The target is a lipocalin-like domain-containing protein from Bacteroidota.

Target sequence: MNIKTLLLIGLLVTAFACHTDDDMLSDLEGTYVGIFEREGITSQVELDFDNGTYIGESDTDRFPAICHGTYNIANNSLHFENLCYWTADFDWTLILYNNWTFTLEDNVLILTNSIGDTYTLTKQ

Starting nanobody, numbered sequentially along the chain: QLQLVESGGGLVQAGGSMRLSCAASGSIAGYQVGWHRQAPGKQRELVAAIYLDMIDYDDSVKGRFTISRDNTKNTVYLQMNSLKVEDTAVYYCARKDPGYYSKYYWGQGTQVTVSS

This is the structural model for those sequences.
């Protein structure tokens, strides 16, 4: 086995050993466009992830409520903190906040919460 | 059907304290729950709300009232300190269920009367 083959095999092994929360966070970074859906009602969404912070907006005010905050990976899900100020005069379950299960395949990010809301977003 | 039962209201002197409880017949975990009040001749207004770790207070009660909950007992609390005469109202517990057209479940209310 030559030195180049050993380096390639070593890189592949380190890639498997380095498939961690940091790798998943890096894979998430970028600008995403798509839809939010609750009970068959949809809204168009843009969401940007950058180094542990997010910012986003929706075409329908507060459906969903995104604004900005921080994110990390916890227990095979994304955990969001929302750093904007919200009064309790609307449905707070619409806020991008707390734990969402996610998949990221072929530049498609799907977020799902415990009540069945979804974001379906394509990385730009 | 979810039922909410408030307790702990009554007569108290201004500057005093009172603790309200709201017992739910079902789960409150994962729901937005809160307290509203209605003074005579006024609209029902939000006092405090809690959803997971997020809390909001009306400006008129901020620093004096504290909302909390015990999810294992399906109970919501409102600790009211430094009470003022203008806090006199019927206090209602509410659970807001998610949906495009959100639904509120309301308790029957408990009277709080603050005397000078």
């Amino acid at each position: 086995m030559n030195i180049k083959t050993l380096l390639l095999i070593g890189l592949l092994v380190t890639a498997f050993a380095c498939h961690t929360d940091d790798d998943m966070l890096s894979d998430l970074e970028g600008t995403y466009v798509g839809i939010f859906e609750r009970e068959g009602i949809t809204s168009q969404v843009e969401l940007d992830f950058d180094n542990g912070t997010y910012i986003g907006e929706s075409d329908t005010d507060r459906f969903p409520a995104i604004c900005h905050g921080t994110y990390n990976i916890a227990n095979n899900s994304l955990h969001f903190e929302n750093l904007c100020y919200w009064t309790a005069d609307f449905d707070w379950t619409l806020i991008l906040y707390n734990n969402w299960t996610f998949t990221l395949e072929d530049n498609v990010l799907i977020l799902t919460n415990s009540i069945g809301d979804t974001y379906t977003l394509t990385k730009q | 059907q979810l039922q909410l039962v408030e307790s702990g209201g009554g007569l108290v002197q201004a500057g005093g304290s009172m603790r309200l409880s709201c017992a739910a017949s079902g789960s409150i975990a994962g729901y937005q729950v809160g307290w509203h009040r209605q003074a005579p001749g006024k609209q029902r207004e939000l006092v405090a709300a809690i959803y997971l770790d997020m809390i909001d207070y009306d400006d008129s009660v901020k620093g004096r009232f504290t909302i909390s909950r015990d999810n294992t007992k399906n109970t919501v609390y409102l600790q009211m300190n430094s009470l003022k005469v203008e806090d006199t109202a019927v206090y209602y517990c509410a659970r807001k269920d998610p949906g495009y057209y959100s639904k509120y479940y309301w308790g029957q209310g408990t009277q709080v009367t603050v005397s000078s």

All structures and outcomes here are computed by a prediction model rather than measured, and real binding may differ.

Round 1 makes the substitution D56E in the binder's CDR2. Asp56 hydrogen-bonds to the backbone of target Ala88 and rests against target Trp92. The variant ranks higher and becomes the running best. Glu56 keeps both contacts and also packs against Ala88. Elsewhere, binder Gln32 and Lys96 gain hydrogen bonds to the target backbone at Ala88 and Asp89, respectively, and binder Ala49 meets Trp92, while binder Pro98 leaves target Thr93. The extra methylene probably lets the carboxylate reach its partner from a position that seats the neighbouring residues better.

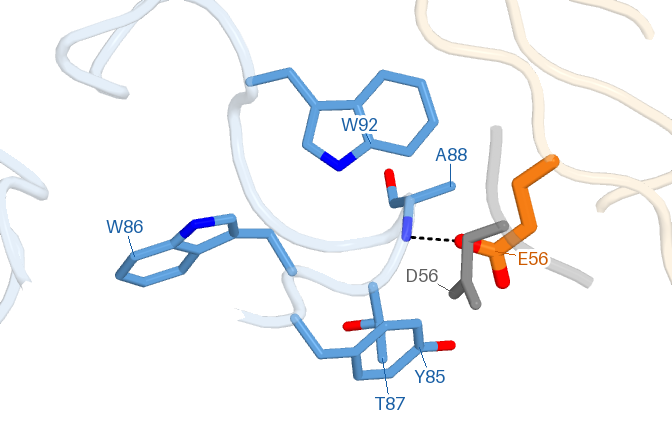
D56E beside target Ala88 and Trp92, with the old side chain in gray, the new one in orange and target residues in blue. These views use one predicted model apiece and draw its polar contacts as dashes; the text goes by what most predictions agree on, which may be fewer bonds.

Round 2 tries Y100F in CDR3, where Tyr100 lies against target Ile41 and Phe63. Predicted affinity falls, and tyrosine stays. Phe100 touches the same residues, so the contacts do not explain why removing the hydroxyl has a cost.

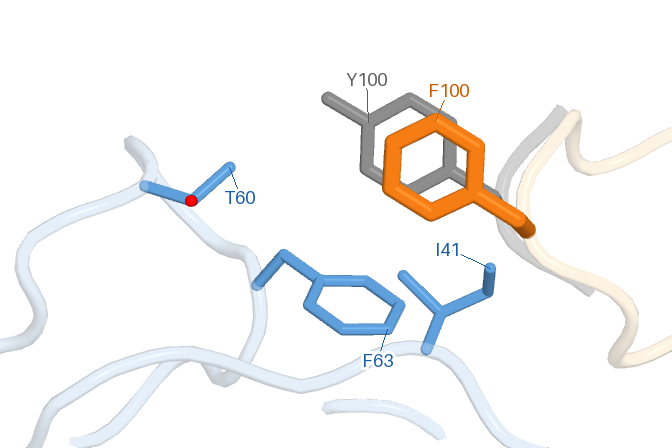
Y100F with target Ile41, Thr60 and Phe63.

In round 3, E56S shortens the glutamate that bonds to the backbone of target Ala88 and packs against Ala88 and Trp92. The design ranks far lower than the running best. Ser56 retains only the Trp92 contact, and binder Lys96 loses its bond to the backbone of target Asp89. Serine can form hydrogen bonds, but it is probably too short to make the one to Ala88.

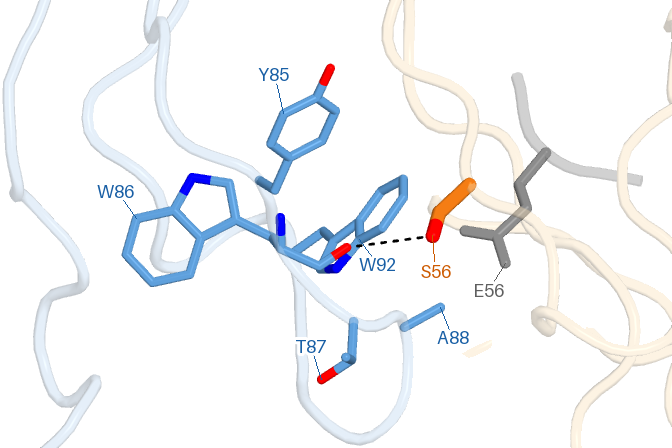
E56S beside target residues Tyr85 to Ala88 and Trp92.

Round 4 replaces the same glutamate with a hydrophobic residue, E56L, next to target Ala88 and Trp92. Predicted affinity falls sharply. The model cannot place this binder with confidence, so no new contacts can be read. Leucine offers bulk for packing, but its side chain cannot accept a hydrogen bond, which is a likely cause of the drop.

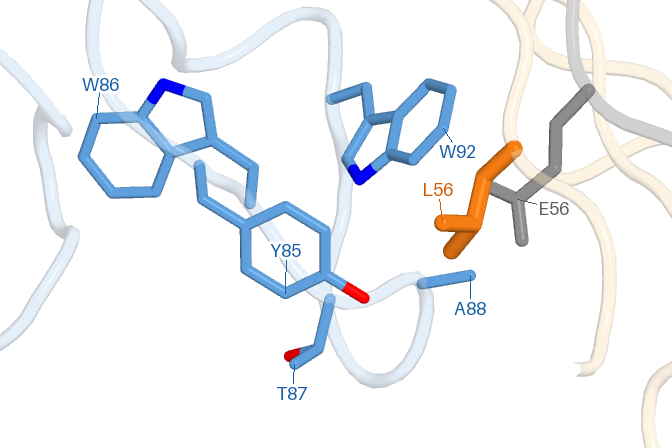
E56L with target Trp86, Thr87, Ala88 and Trp92.

Round 5, E56T, puts a small, branched alcohol where Glu56 meets target Ala88 and Trp92. This variant ranks far lower, and its position on the target is uncertain. Like serine, threonine presumably falls short of the backbone that a carboxylate reaches. Glu56 is retained.

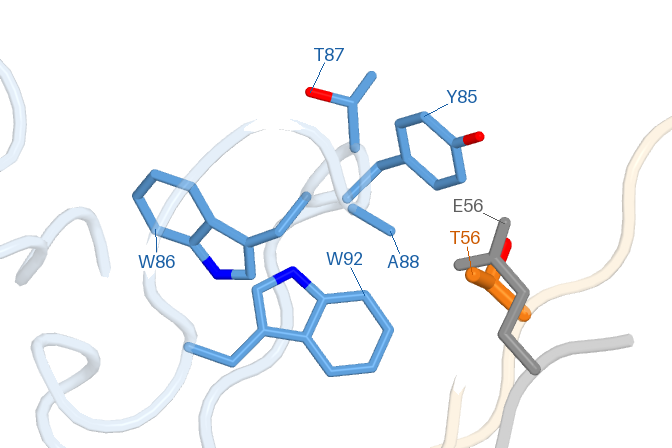
E56T near target Thr87, Ala88 and Trp92.

Round 6 moves to CDR1 with G30I. Gly30 only grazes target Thr93, Ser114 and Ile115. The ranking is essentially unchanged, and the running best keeps glycine. Ile30 packs against target Ile115, binder Gln32 gains a bond to the backbone of target Phe90, and binder Leu46 touches target Ala88. Added contacts need not improve a design: here they may be offset by the cost of fitting a branched residue where glycine let the loop bend freely.

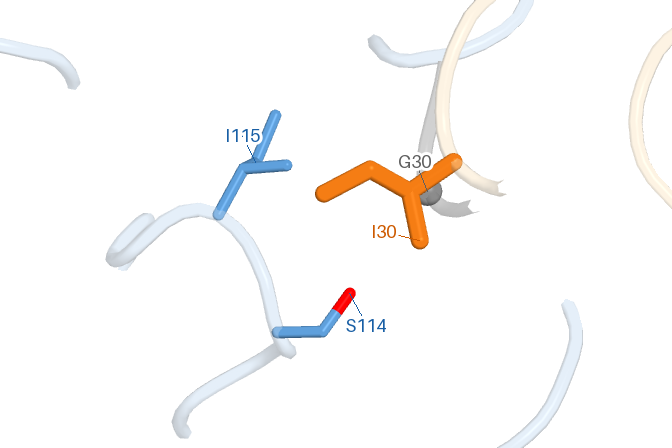
G30I beside target Ser114 and Ile115.

Round 7 introduces D53W in CDR2, at an aspartate that makes only glancing contact with target Tyr97 and Asn98. A large fall in predicted affinity follows, with no reliable placement of the binder. The slight contacts of Asp53 do not account for this. The indole may be too bulky, or aspartate may help shape the turn between binder Leu52 and Met54, both of which touch the target.

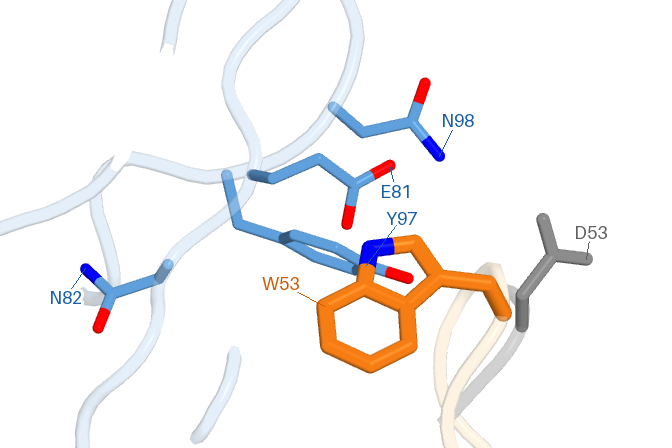
D53W, overlaid on the earlier design's pose, with target Glu81, Asn82, Tyr97 and Asn98.

In round 8, E56Y exchanges the carboxylate bonded to target Ala88 for an aromatic ring near target Trp92. The design ranks far lower and yields no trustworthy complex. Tyrosine has length and a polar tip, yet these apparently cannot stand in for a flexible acid. Of the residues tried here, only aspartate and glutamate show the bond to the Ala88 backbone.

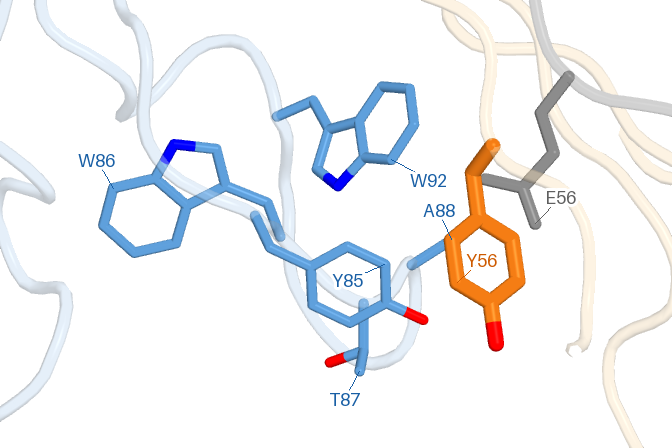
E56Y with target residues Tyr85 to Ala88 and Trp92.

Round 9 makes Y100R, replacing the ring that lies against target Ile41 and Phe63 with a long, positively charged side chain. Predicted affinity falls, so the running best still carries D56E alone. Arg100 finds no consistent partner on the target. This hydrophobic patch probably suits an aromatic ring better than a strongly hydrated guanidinium group.

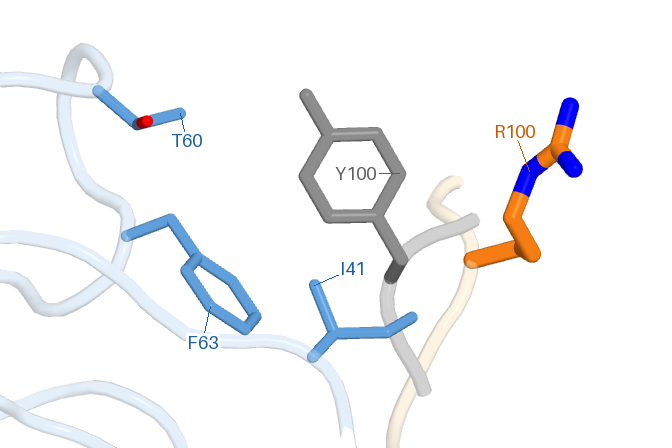
Y100R near target Ile41, Thr60 and Phe63.

Round 10 combines I55F in CDR2 with Y101G in CDR3. Ile55 brushes target Trp92, while Tyr101 has no persistent contact with the target. The pair ranks higher, and both substitutions enter the running best. Phe55 still only brushes Trp92, Gly101 makes no lasting contact, and binder Ser102 loses a hydrogen bond to target Asp91. The contacts therefore leave the gain unexplained. A change in how the binder's loops settle is possible, but neither substitution can be credited separately.

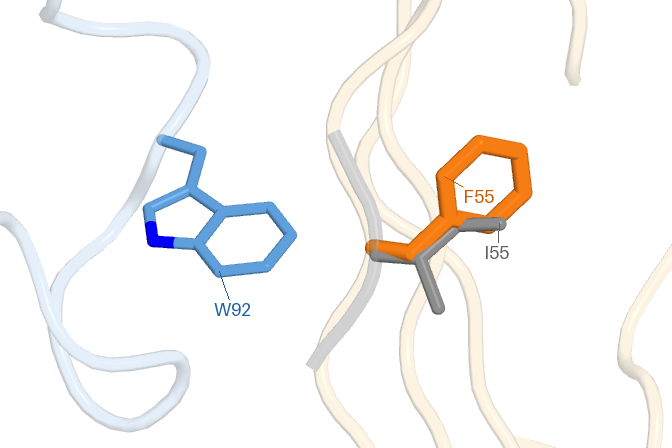
I55F beside target Trp92.

Round 11 tests L52Y in CDR2, where Leu52 sits against target Tyr97 and Asn98. Predicted affinity rises, and Tyr52 is carried forward. Its ring preserves both packing contacts, and it adds a hydrogen bond to target Ser114, although the backbone of binder Pro98 loses one to target Arg38. Tyrosine seems to suit this partly polar surface because it covers the same patch as leucine while extending a hydroxyl to a new partner.

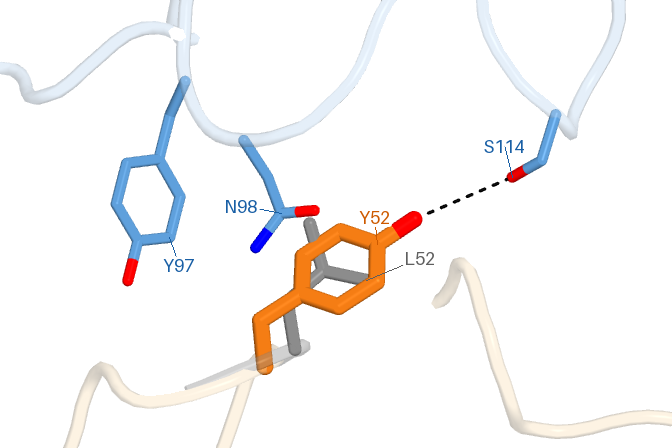
L52Y with target Tyr97, Asn98 and Ser114.

Round 12 brings Q32K to CDR1. Gln32 hydrogen-bonds to the backbone of target Ala88 and Trp92 and also packs against Trp92. The variant ranks far below the running best. Lys32 still touches Trp92, but its backbone partners are now target Ala88 and Phe90. Binder Glu56 and Lys96 lose their bonds to Ala88, and binder Tyr52 loses its bond to target Ser114. A glutamine amide both donates and accepts hydrogen bonds, whereas lysine only donates. That difference, perhaps with repulsion from Lys96, may unsettle the network.

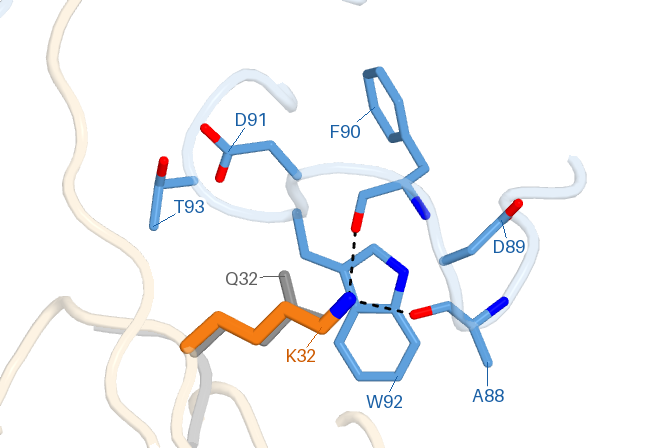
Q32K alongside target residues Ala88 to Thr93.

In round 13 the substitution is M54V. Met54, in CDR2, nestles among target Trp86, Trp92, Ile95 and Tyr97. Predicted affinity falls steeply, and the model settles on no dependable binding arrangement. Valine is also hydrophobic, but its short, branched side chain probably cannot follow methionine into this pocket.

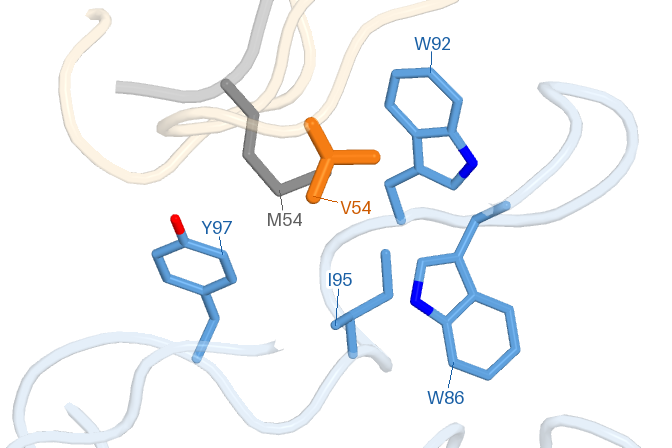
M54V among target Trp86, Trp92, Ile95 and Tyr97.

Round 14 makes Y51I, changing a CDR2 tyrosine that lies across target Trp92, Thr93 and Tyr97. The design ranks far lower, and its placement is too uncertain for contacts to be assigned. A compact isoleucine is unlikely to reproduce the broad, flat surface with which tyrosine spans these residues.

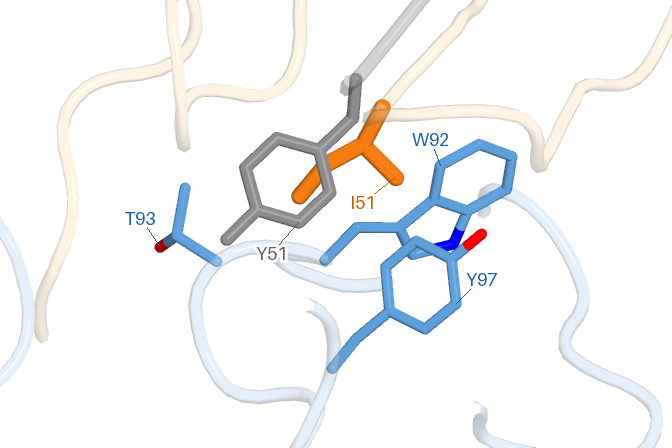
Y51I with target Trp92, Thr93 and Tyr97.

Round 15 tries K96M in CDR3. Lys96 hydrogen-bonds to the backbone of target Ala88 and Asp89 and packs against target Asp91. The result is a large fall in predicted affinity. Met96 packs against target Phe90 and Asp91 but makes neither bond. Binder Gln32 and Glu56 also lose their bonds to Ala88, and binder Tyr52 its bond to target Ser114, while binder Tyr100 gains contact with target Ile41. Methionine has a similar unbranched shape, so the missing ammonium group is the likely cause: it can donate to backbone carbonyls and complements this acidic loop.

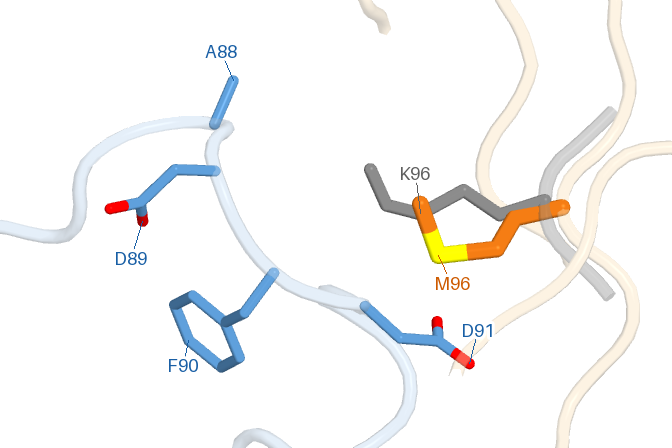
K96M beside target Ala88, Asp89, Phe90 and Asp91.

Round 16, M54F, places an aromatic ring where methionine contacts target Trp86, Trp92, Ile95 and Tyr97. It ranks far lower. Phe54 keeps all these neighbours and adds target Asn82, and binder Pro98 gains target Thr93. However, binder Tyr31 parts from target Ile115, binder Tyr51 parts from Tyr97, and binder Gln32 loses its bond to target Ala88. The rigid ring may fit only by shifting the rest of the binder. Together with valine, it suggests that the pocket selects for shape and flexibility as well as hydrophobicity.

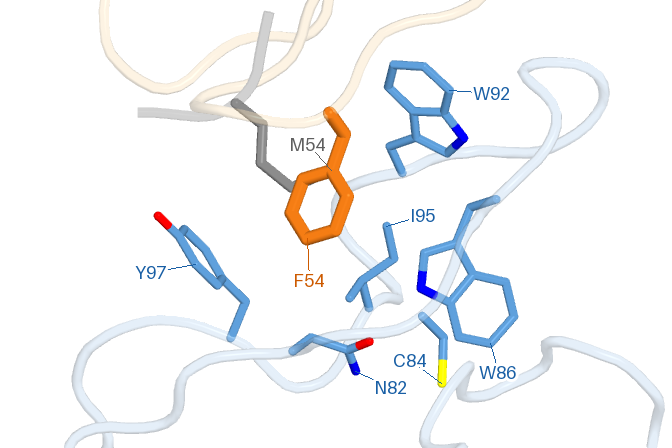
M54F with target Asn82, Cys84, Trp86, Trp92, Ile95 and Tyr97.

Round 17 applies Y51M to the tyrosine spanning target Trp92, Thr93 and Tyr97. Predicted affinity falls a long way, and Tyr51 remains. Met51 touches Trp92 and Thr93 but not Tyr97. Binder Tyr52 loses its bond to target Ser114, while the backbone of binder Gly99 gains one to target Asp91. Since both isoleucine and methionine fare poorly, the tyrosine ring probably matters for bridging this surface.

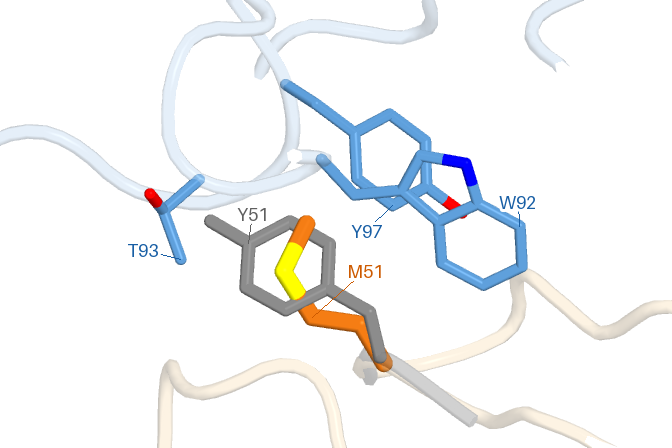
Y51M near target Trp92, Thr93 and Tyr97.

Round 18 pairs Q32Y with E56Y. In the running best, Gln32 bonds to the backbone of target Ala88 and Trp92, and Glu56 to that of Ala88. Both pack against Trp92, and Glu56 also against target Thr87 and Ala88. The double variant ranks far lower and has no well-defined position on the target. Bulky rings plausibly crowd this loop and disrupt its hydrogen bonds. E56Y alone is already damaging in round 8, so the share due to Q32Y is unknown.

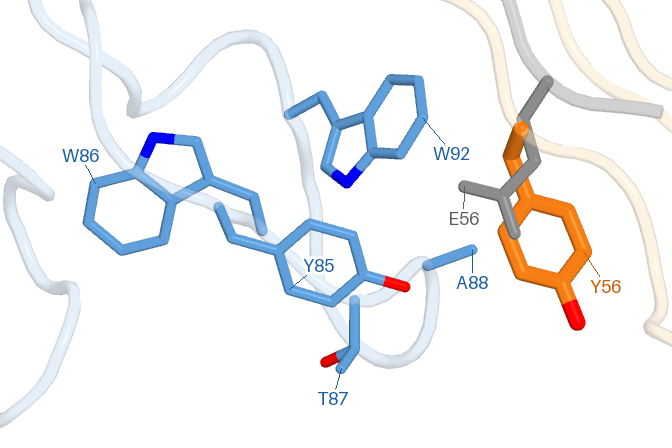
E56Y beside target Trp86, Thr87, Ala88 and Trp92.

Round 19 joins D53L and Y100M. Asp53 lightly touches target Tyr97, and Tyr100 rests on target Phe63. Predicted affinity falls sharply, and neither substitution is kept. Leu53 hydrogen-bonds to Tyr97 through its own backbone, while Met100 loses Phe63 and merely skims target Ile41. Lost aromatic packing and an altered CDR2 turn could each contribute, but their effects cannot be separated.

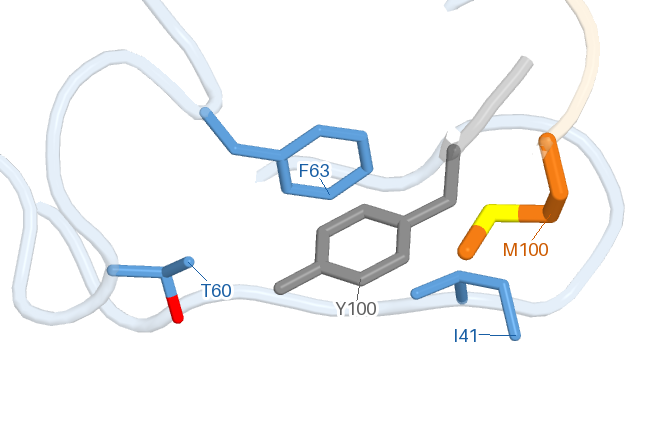
Y100M with target Ile41, Thr60 and Phe63.

The best design overall is the one from round 11, carrying L52Y, I55F, D56E and Y101G. It ranks far higher than the starting nanobody, and its interface is predicted with confidence.

Final sequence: QLQLVESGGGLVQAGGSMRLSCAASGSIAGYQVGWHRQAPGKQRELVAAIYYDMFEYDDSVKGRFTISRDNTKNTVYLQMNSLKVEDTAVYYCARKDPGYGSKYYWGQGTQVTVSS

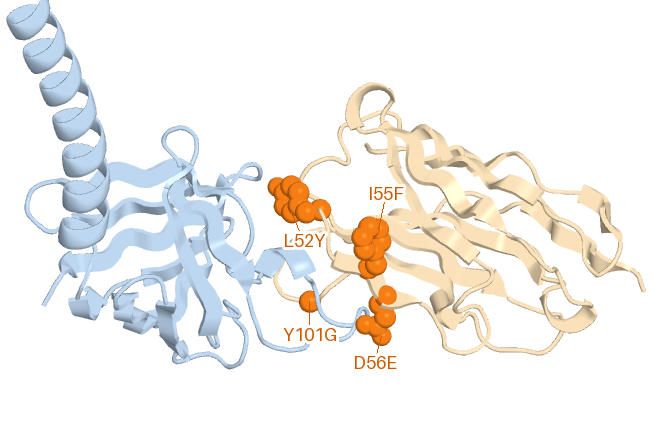
The final complex, with the target in pale blue, the binder in pale orange and side chains that differ from the start as orange spheres.

The predictions favor a binder that hydrogen-bonds to the target backbone between Ala88 and Trp92 while surrounding the Trp92 side chain. Binder positions 32, 56 and 96 supply the polar part: a glutamine amide at 32, a carboxylate at 56, preferably with the reach of glutamate, and a lysine ammonium group at 96. These appear to work together, since changing one often costs bonds made by the others.

Most of the favored packing comes from the binder's CDR2. Tyr51 spans target Trp92, Thr93 and Tyr97, and flexible Met54 fits among target Trp86, Trp92, Ile95 and Tyr97. Binder Tyr52 adds packing and a hydrogen bond to target Ser114. In CDR3, tyrosine is the best residue tried at position 100, against target Phe63.

The predictions argue against neutral replacements at binder position 56, lysine at 32, methionine at 96, non-aromatic residues at 51, and a branched or aromatic residue at 54. Large hydrophobic residues at 53 also look unfavorable, although only tryptophan is tested alone. Extra contacts elsewhere do not appear to compensate for disturbing the backbone hydrogen bonds or the close fit around target Trp92.